The starting design was a 68-residue minibinder set against the ATP synthase epsilon chain of Actinomyces, which it met with an N-terminal loop and two helices. All structures and effects on binding were computed, not measured.

Target sequence: MAPAVLTVEIVSRNGGTAWEGEASQVSVPLDDGEMGILPGHQPVLALLGTGTVRLTTVEGTPVEVPVARGFCSVDHNTITVAADLAGAEVAAAGAAPGSAGESSGTMTSAE

Starting design: QSGIFPLNKAQKKFFIRFYPWFMDNVAPKVSDKKALELYKLILQELAKNPGGTDDEWLKIALKVIKDN

Here is the predicted structure of the unmutated complex.
Amino acid sequence: MAPAVLTVEIVSRNGGTAWEGEASQVSVPLDDGEMGILPGHQPVLALLGTGTVRLTTVEGTPVEVPVARGFCSVDHNTITVAADLAGAEVAAAGAAPGSAGESSGTMTSAE
Amino acid sequence: QSGIFPLNKAQKKFFIRFYPWFMDNVAPKVSDKKALELYKLILQELAKNPGGTDDEWLKIALKVIKDN
């Protein structure tokens, strides 16, 4: 069987699983851009910037999960996004969710 | 400098186990900017040692935290 899907888990430090499921593609926010992940992607670990994890489920449904600080591990079509804040807790913590933040380098500090 | 590190499976497994400890014990005690700097330094040093062991990688991570 061809590797057609990514197995995804998005977890926060204190909130548990913010999202999990299977996806045909995933995009994660980096400090200086985004990283797109398709099945067959080579193993890497990437540090997250503050932004939004975007994915397409195997059914074609777009999903967006806001995250702040953390990392994304890619290994044999398994993607683990481990963030300090994920999902609704990004807004609840006042970590500047919403439309801005791509130039701030993450929510790790205000400078 | 990019935030993407081509770690092997064992190194990633080590970091995934290390990450909760770092987030609970180090990250709250420093600025968010400092925490990000420490993460990047740890991963840079791990990437230089692909043939190591969990114990060696732990020593590397703790040394980065101690020295910075």
């Amino acid at each position: 069987m061809a590797p057609a899907v990514l197995t995804v888990e998005i977890v926060s430090r204190n909130g548990g699983t913010a999202w999990e499921g299977e996806a045909s593609q995933v995009s994660v926010p980096l400090d200086d851009g985004e990283m797109g992940i398709l099945p067959g992607h080579q193993p890497v670990l990437a540090l997250l910037g503050t932004g939004t994890v975007r994915l397409t489920t195997v059914e074609g449904t777009p999903v967006e999960v806001p995250v702040a600080r953390g990392f994304c591990s890619v290994d044999h079509n398994t993607i683990t996004v481990a963030a300090d804040l994920a999902g609704a807790e990004v807004a609840a913590a006042g970590a500047a969710p919403g439309s801005a933040g791509e130039s701030s380098g993450t929510m790790t500090s205000a400078e | 400098q990019s935030g993407i590190f081509p770690l092997n499976k064992a190194q990633k497994k080590f970091f995934i186990r290390f990450y909760p400890w770092f987030m609970d014990n180090v990250a709250p005690k420093v600025s968010d900017k400092k925490a990000l700097e420490l993460y990047k330094l740890i991963l840079q040093e791990l990437a230089k040692n692909p043939g190591g062991t969990d114990d060696e990688w732990l020593k590397i991570a703790l040394k980065v935290i101690k020295d910075n």

In the binder's loop, G3 and F5 formed backbone hydrogen bonds with target strand residues L47 and L45, while I4 lay against target L30, M35 and V44. Helix 1 placed F15, I16 and Y19 around target F71, and helix 2 brought Y39 and L43 onto target L47. Salt bridges joined binder K12, D32 and K40 to target D75, R69 and D31, respectively. Each step below was made on, and compared with, the best design up to that point, called the parent.

## Step 1: Y39M

Y39, in the binder's second helix, rested against target L47. Replacing it with methionine greatly improved predicted binding, and the variant became the parent. M39 kept the L47 contact, while binder M23 eased away from target R13. A flexible aliphatic chain may fit against the leucine better than a bulky ring with a polar hydroxyl.

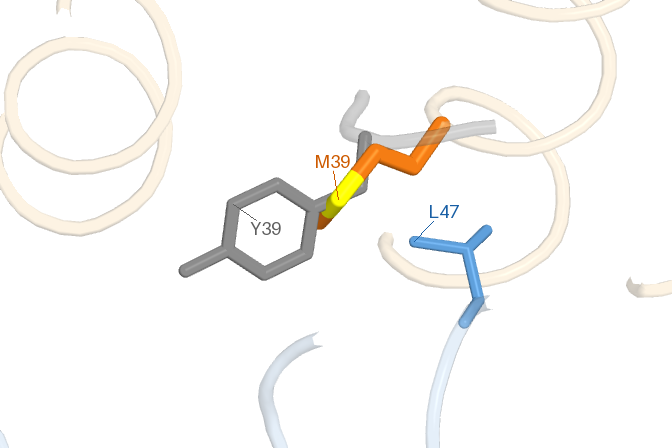
Y39M beside target L47, with the old side chain in gray, the new one in orange and the target in blue. Only one of the repeated predictions is pictured each time, with dashes for its possible hydrogen bonds; the text follows the consensus of the predictions, so the two can differ.

## Step 2: K12R

In the new parent, K12 of helix 1 touched target L45 and hydrogen-bonded to target S73 and the V74 backbone. Predicted binding was essentially unchanged with arginine, so the parent was retained. R12 stayed against L45 but exchanged the hydrogen bonds for a salt bridge to target D75, apparently an even trade.

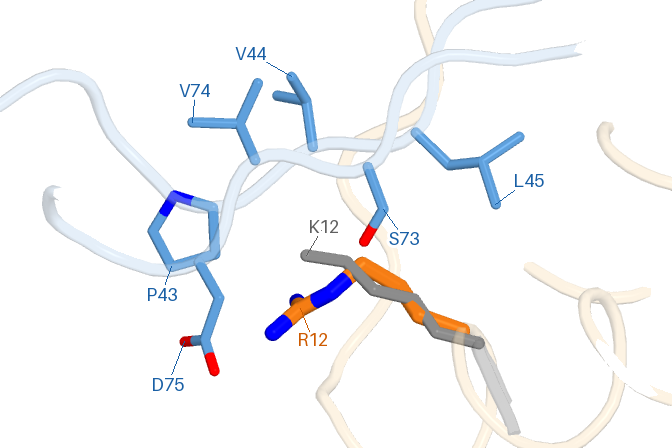
K12R with target L45, S73, V74 and D75.

## Step 3: M23Q

M23 of helix 1 only grazed target R13, R69 and D84. Glutamine improved predicted binding and was carried forward. Q23 formed a hydrogen bond to D84, and binder Y19 also came into contact with that aspartate. An amide probably suited these charged surroundings better than a nonpolar side chain.

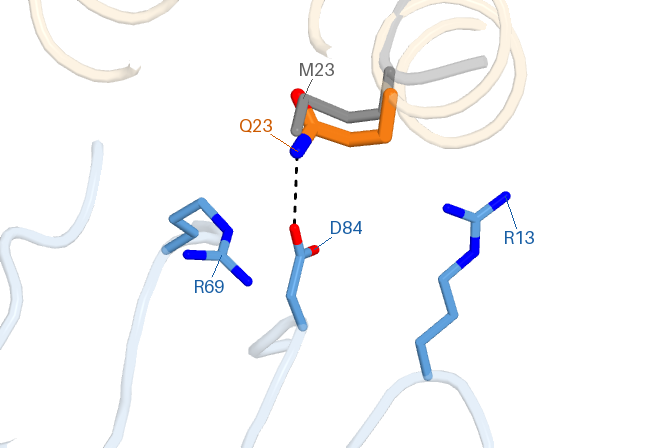
M23Q among target R13, R69 and D84.

## Step 4: G3Y+K12R+M39L

Binder G3 paired with target L47 through the backbone alone, and binder M39 touched the same leucine. Binder K12 contacted target L45 and hydrogen-bonded to target S73 and the backbones of V44 and V74. Together, the substitutions improved predicted binding, and all three passed into the parent.

Y3 kept the backbone bond and added contacts with target D31, D32 and L47. R12 touched L45 and bridged to target D75, and L39 remained on L47. Elsewhere, binder L7, P20 and K40 lost their interactions with target L45, R13 and D31, respectively. The surface added by tyrosine is a plausible contributor, but the gain could not be assigned to any single substitution.

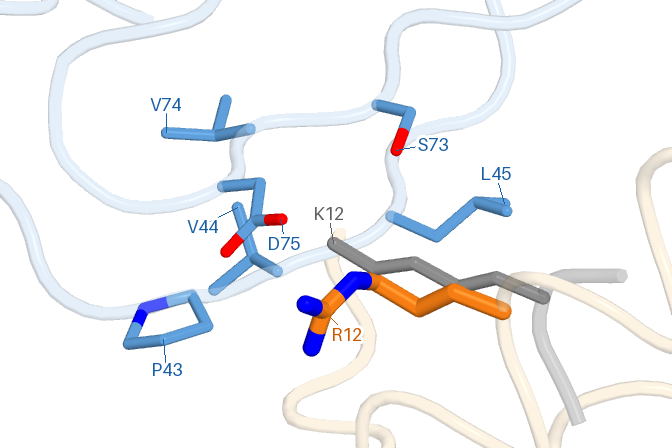
K12R near target V44, L45, S73, V74 and D75.

## Step 5: L43M

L43 of helix 2 lay across target L45 and L47. Methionine left predicted binding about the same and was not adopted. M43 touched only L45, and the hydrogen bond from binder S2 to target D32 disappeared. The site seemed to tolerate another hydrophobic chain of similar size.

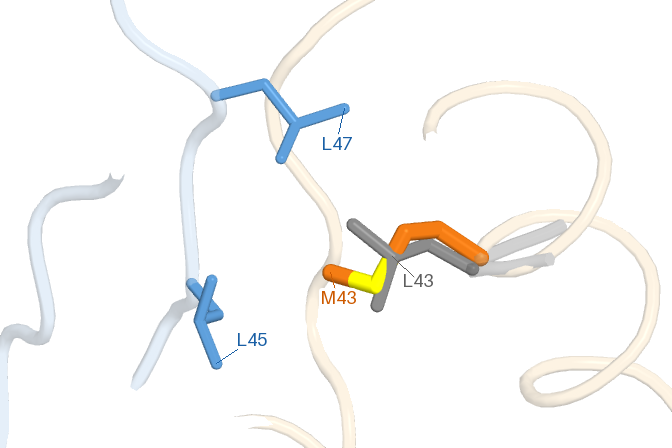
L43M opposite target L45 and L47.

## Step 6: L36K

L36, also in helix 2, contacted target D31 and L47. With lysine here, predicted binding was reduced, and leucine was kept. K36 formed a salt bridge to D31, but both it and binder F15 lost contact with L47, while binder L7 reached target L45. The new charge pair probably did not compensate for poorer hydrophobic cover of L47.

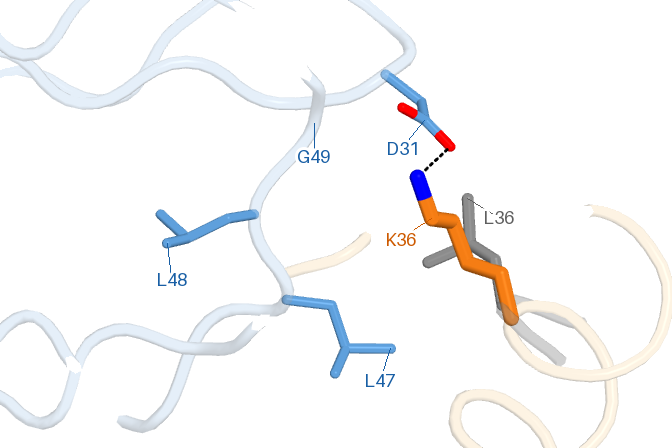
L36K with target D31, L47, L48 and G49.

## Step 7: F15W+D32Q+L39V

Binder F15 touched target L45, L47 and F71, binder D32 formed a salt bridge with target R69, and binder L39 met target L47. The combination sharply reduced predicted binding and was discarded. W15 retained L45 and F71 but not L47, Q32 held R69 by a hydrogen bond, and V39 still touched L47. Binder L36 also withdrew from that leucine. Looser packing and the missing charge pair may both have mattered, although their effects were not separated.

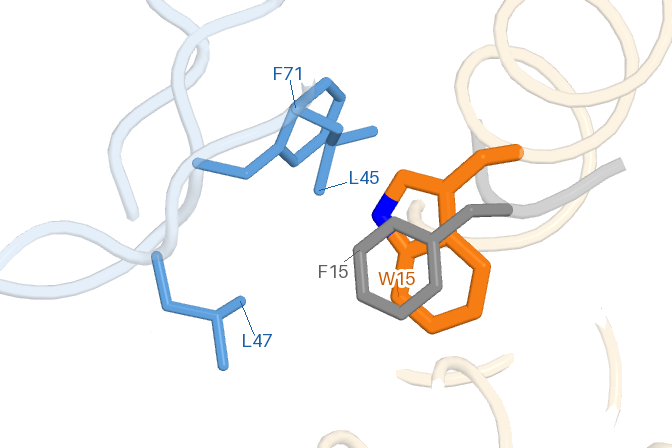
F15W against target L45, L47 and F71.

## Step 8: L43R

Binder L43, seated on target L45 and L47, was next changed to arginine. Predicted binding was greatly reduced, and the parent stood. The variant could not be placed reliably on the target, so its contacts were unknown. Given that methionine was tolerated, the likely difficulty was burying a long, charged side chain against leucines.

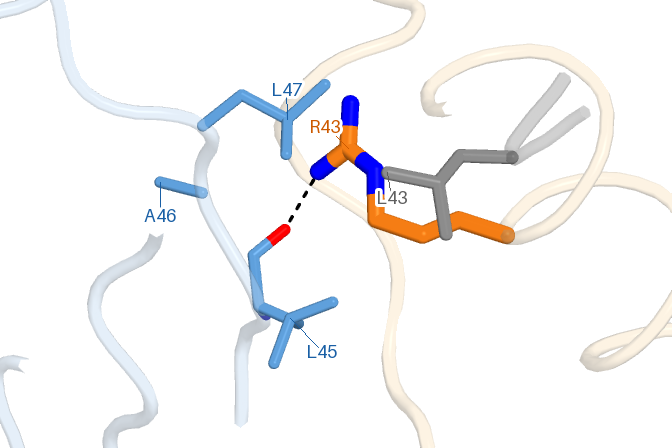
L43R with target L45, A46 and L47.

## Step 9: Y19Q

Y19 of helix 1 lay against target G70, F71 and D84, with hydrogen bonds to D84 and the G70 backbone. Glutamine caused a large reduction in predicted binding and was not kept. Q19 preserved only the F71 contact. It presumably lacked both the ring's broad surface and the reach that let tyrosine meet its polar partners.

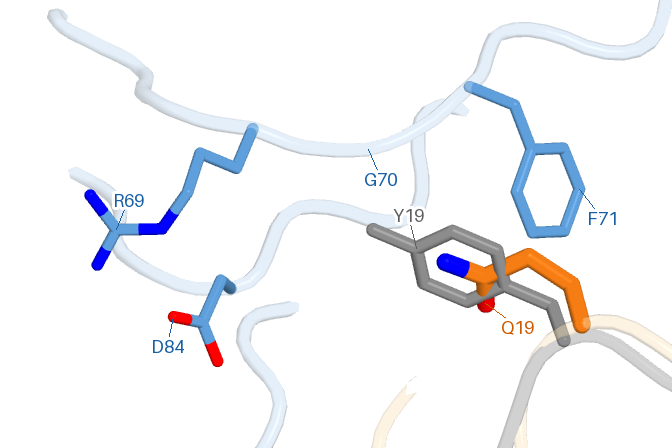
Y19Q beside target R69, G70, F71 and D84.

## Step 10: Y3K

In the binder's loop, Y3 touched target D31, D32 and L47 and shared a backbone hydrogen bond with L47. Predicted binding was much reduced by lysine, so tyrosine stayed. K3 kept the backbone bond, touched target L30 and formed salt bridges to both aspartates, but no longer packed against L47. Binder K40 gained contacts with target D31 and L47, whereas binder S2 lost its hydrogen bond. As at position 36, complementary charge appeared to be worth less than the packing it replaced.

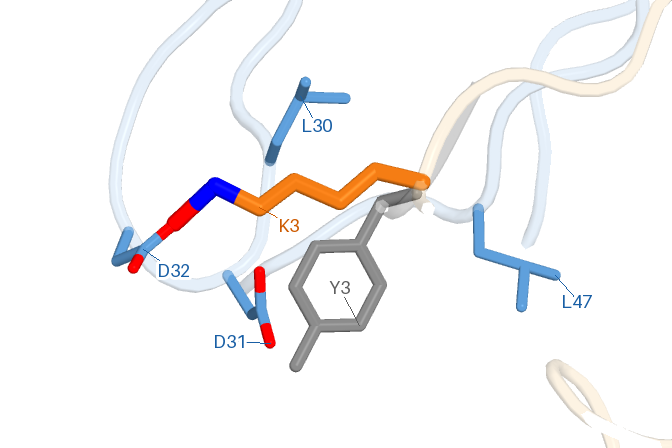
Y3K with target L30, D31, D32 and L47.

## Step 11: Q23H

In this parent, binder Q23 made only marginal contact with target R13 and D84. Histidine produced no appreciable change in predicted binding and was not carried forward. H23 touched both residues and hydrogen-bonded to R13, while binder S2 released target D32. Either polar side chain seemed adequate here, and the closer contact brought no evident advantage.

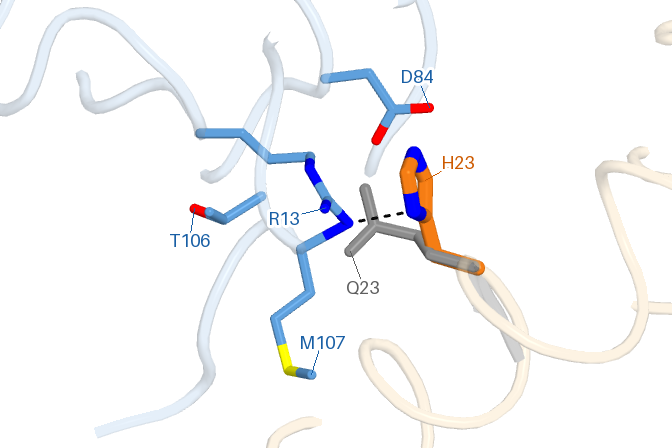
Q23H near target R13, D84, T106 and M107, with the old binder superimposed on the new pose.

## Step 12: F5Y+R12W+Q23K

Binder F5 paired with the backbone of target L45 and touched target L47. Binder R12 contacted target L45 and bridged to D75, and binder Q23 brushed target R13 and D84. Changing all three strongly reduced predicted binding, and the parent was retained. No dependable binding geometry emerged. Tryptophan could not have preserved the salt bridge, and lysine may have been repelled by R13, but the responsible substitution was not identified.

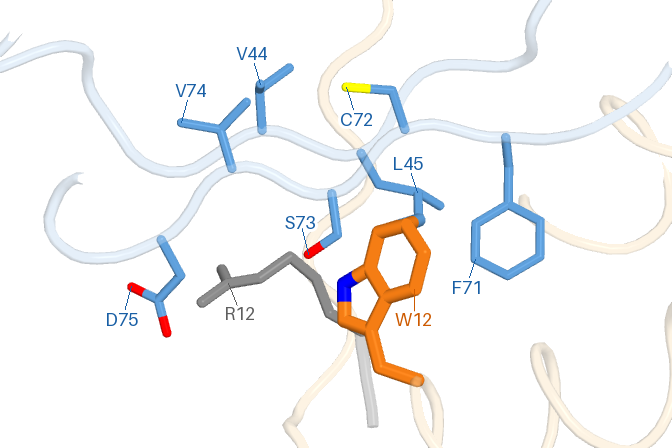
R12W with target V44, L45, F71, S73 and D75.

## Step 13: Y3D+I16L+L36Q

Binder Y3 contacted target D31, D32 and L47, binder I16 met target F71, and binder L36 touched target D31 and L47. This variant showed reduced predicted binding and was set aside. D3 kept the backbone pairing and hydrogen-bonded to the D31 backbone, but put its negative charge close to that aspartate. L16 stayed on F71, and Q36 hydrogen-bonded to target D31 and the L48 backbone. Neither D3 nor Q36 packed against L47, so lost hydrophobic contact and charge repulsion were both possible causes.

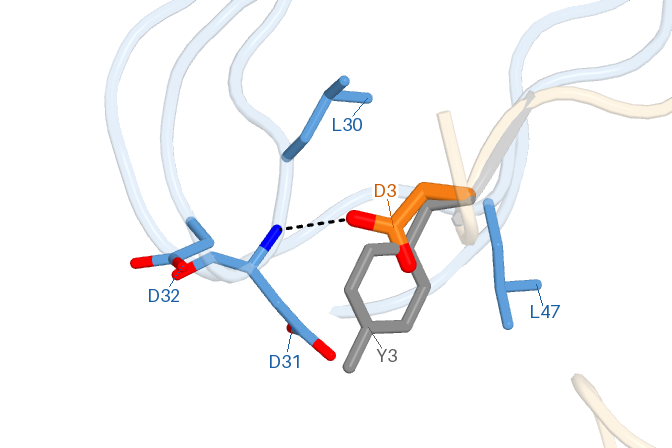
Y3D beside target L30, D31, D32 and L47.

## Step 14: R12K+F15I+L36I

In the parent, R12 engaged target L45 and D75, F15 spanned target L45, L47 and F71, and L36 met target D31 and L47. A large reduction in predicted binding followed, and none of the substitutions was kept. K12 maintained the D75 salt bridge, but I15 lost L47 and I36 scarcely reached it. The bridge from binder D32 to target R69 also broke. Because lysine and arginine had been comparable in step 2, the branched isoleucines were the likelier cause, though neither was tested alone.

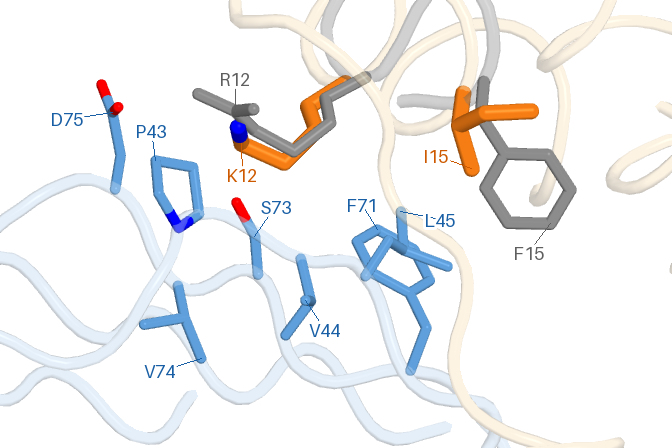
R12K+F15I with target L45, F71, S73 and D75.

## Step 15: G51D

G51 lay in a binder loop with no persistent contact with the target. Predicted binding was effectively unchanged by aspartate, and glycine was retained. D51 likewise found no stable partner, consistent with a position outside the interface.

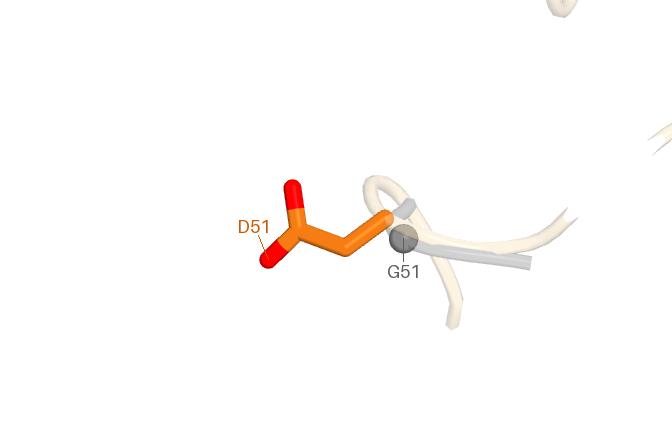
G51D, with no target residue near enough to be shown.

## Step 16: I4W

I4 of the N-terminal loop nestled against target L30, M35 and V44. Tryptophan reduced predicted binding and was not adopted. W4 kept M35 and V44 and reached target A46, but lost L30, and neighboring binder F5 came off target L47. The large ring may have disturbed the seating of the loop.

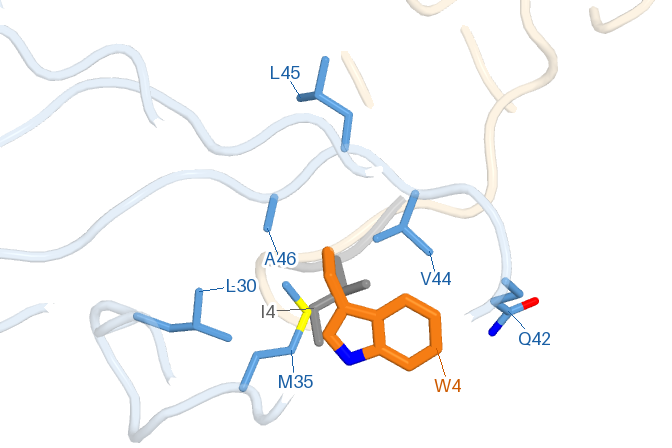
I4W among target L30, M35, V44 and A46.

## Step 17: D32N

Binder D32, in helix 2, formed a salt bridge with target R69. Asparagine left predicted binding roughly unchanged, and the parent stayed as it was. N32 still touched R69 without the charge pairing, and binder S2 lost its hydrogen bond to target D32. This suggested that the salt bridge contributed little, and that its loss alone was unlikely to explain steps 7 and 14.

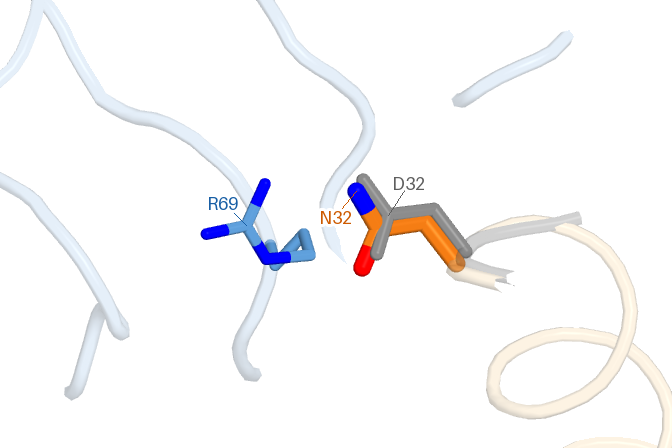
D32N in the binder beside target R69.

## The resulting design and the target's preferences

The best design overall was the variant from step 4. It differed from the start by G3Y+K12R+M23Q+Y39L, had greatly improved predicted binding, and was modelled with a confident interface.

Final design: QSYIFPLNKAQRKFFIRFYPWFQDNVAPKVSDKKALELLKLILQELAKNPGGTDDEWLKIALKVIKDN

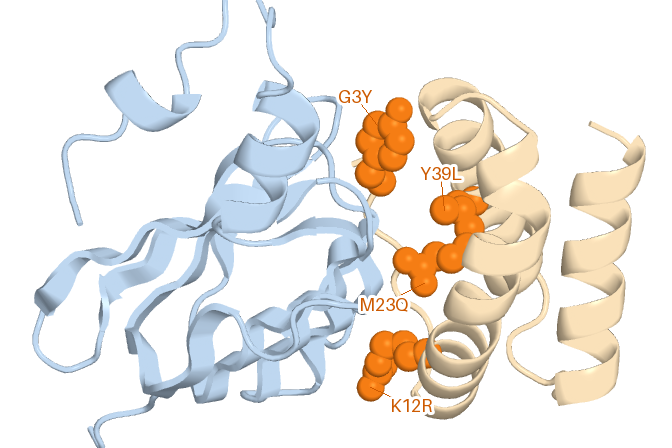
The whole final complex, with the target in pale blue, the binder in pale orange and the side chains that differ from the start as orange spheres.

The predictions favored a binder that paired its loop backbone, at positions 3 and 5, with the target strand and closely covered target L45, L47 and F71. In the loop, this meant tyrosine at 3 and isoleucine at 4, alongside F5. In helix 1, it meant phenylalanine at 15, although that position was varied only in combinations, and tyrosine at 19, which joined ring packing to hydrogen bonds with target G70 and D84. In helix 2, aliphatic side chains were preferred: leucine at 36, and leucine or methionine at 39 and 43.

The polar margins were more permissive, accepting lysine or arginine at binder position 12, glutamine or histidine at 23, and aspartate or asparagine at 32. The predictions disfavored tryptophan at 4, tyrosine at 39, removal of the ring at 19, and charged side chains at 3, 36 or 43. Around target L47, they favored keeping hydrophobic contact even where a salt bridge to a nearby aspartate was available in its place.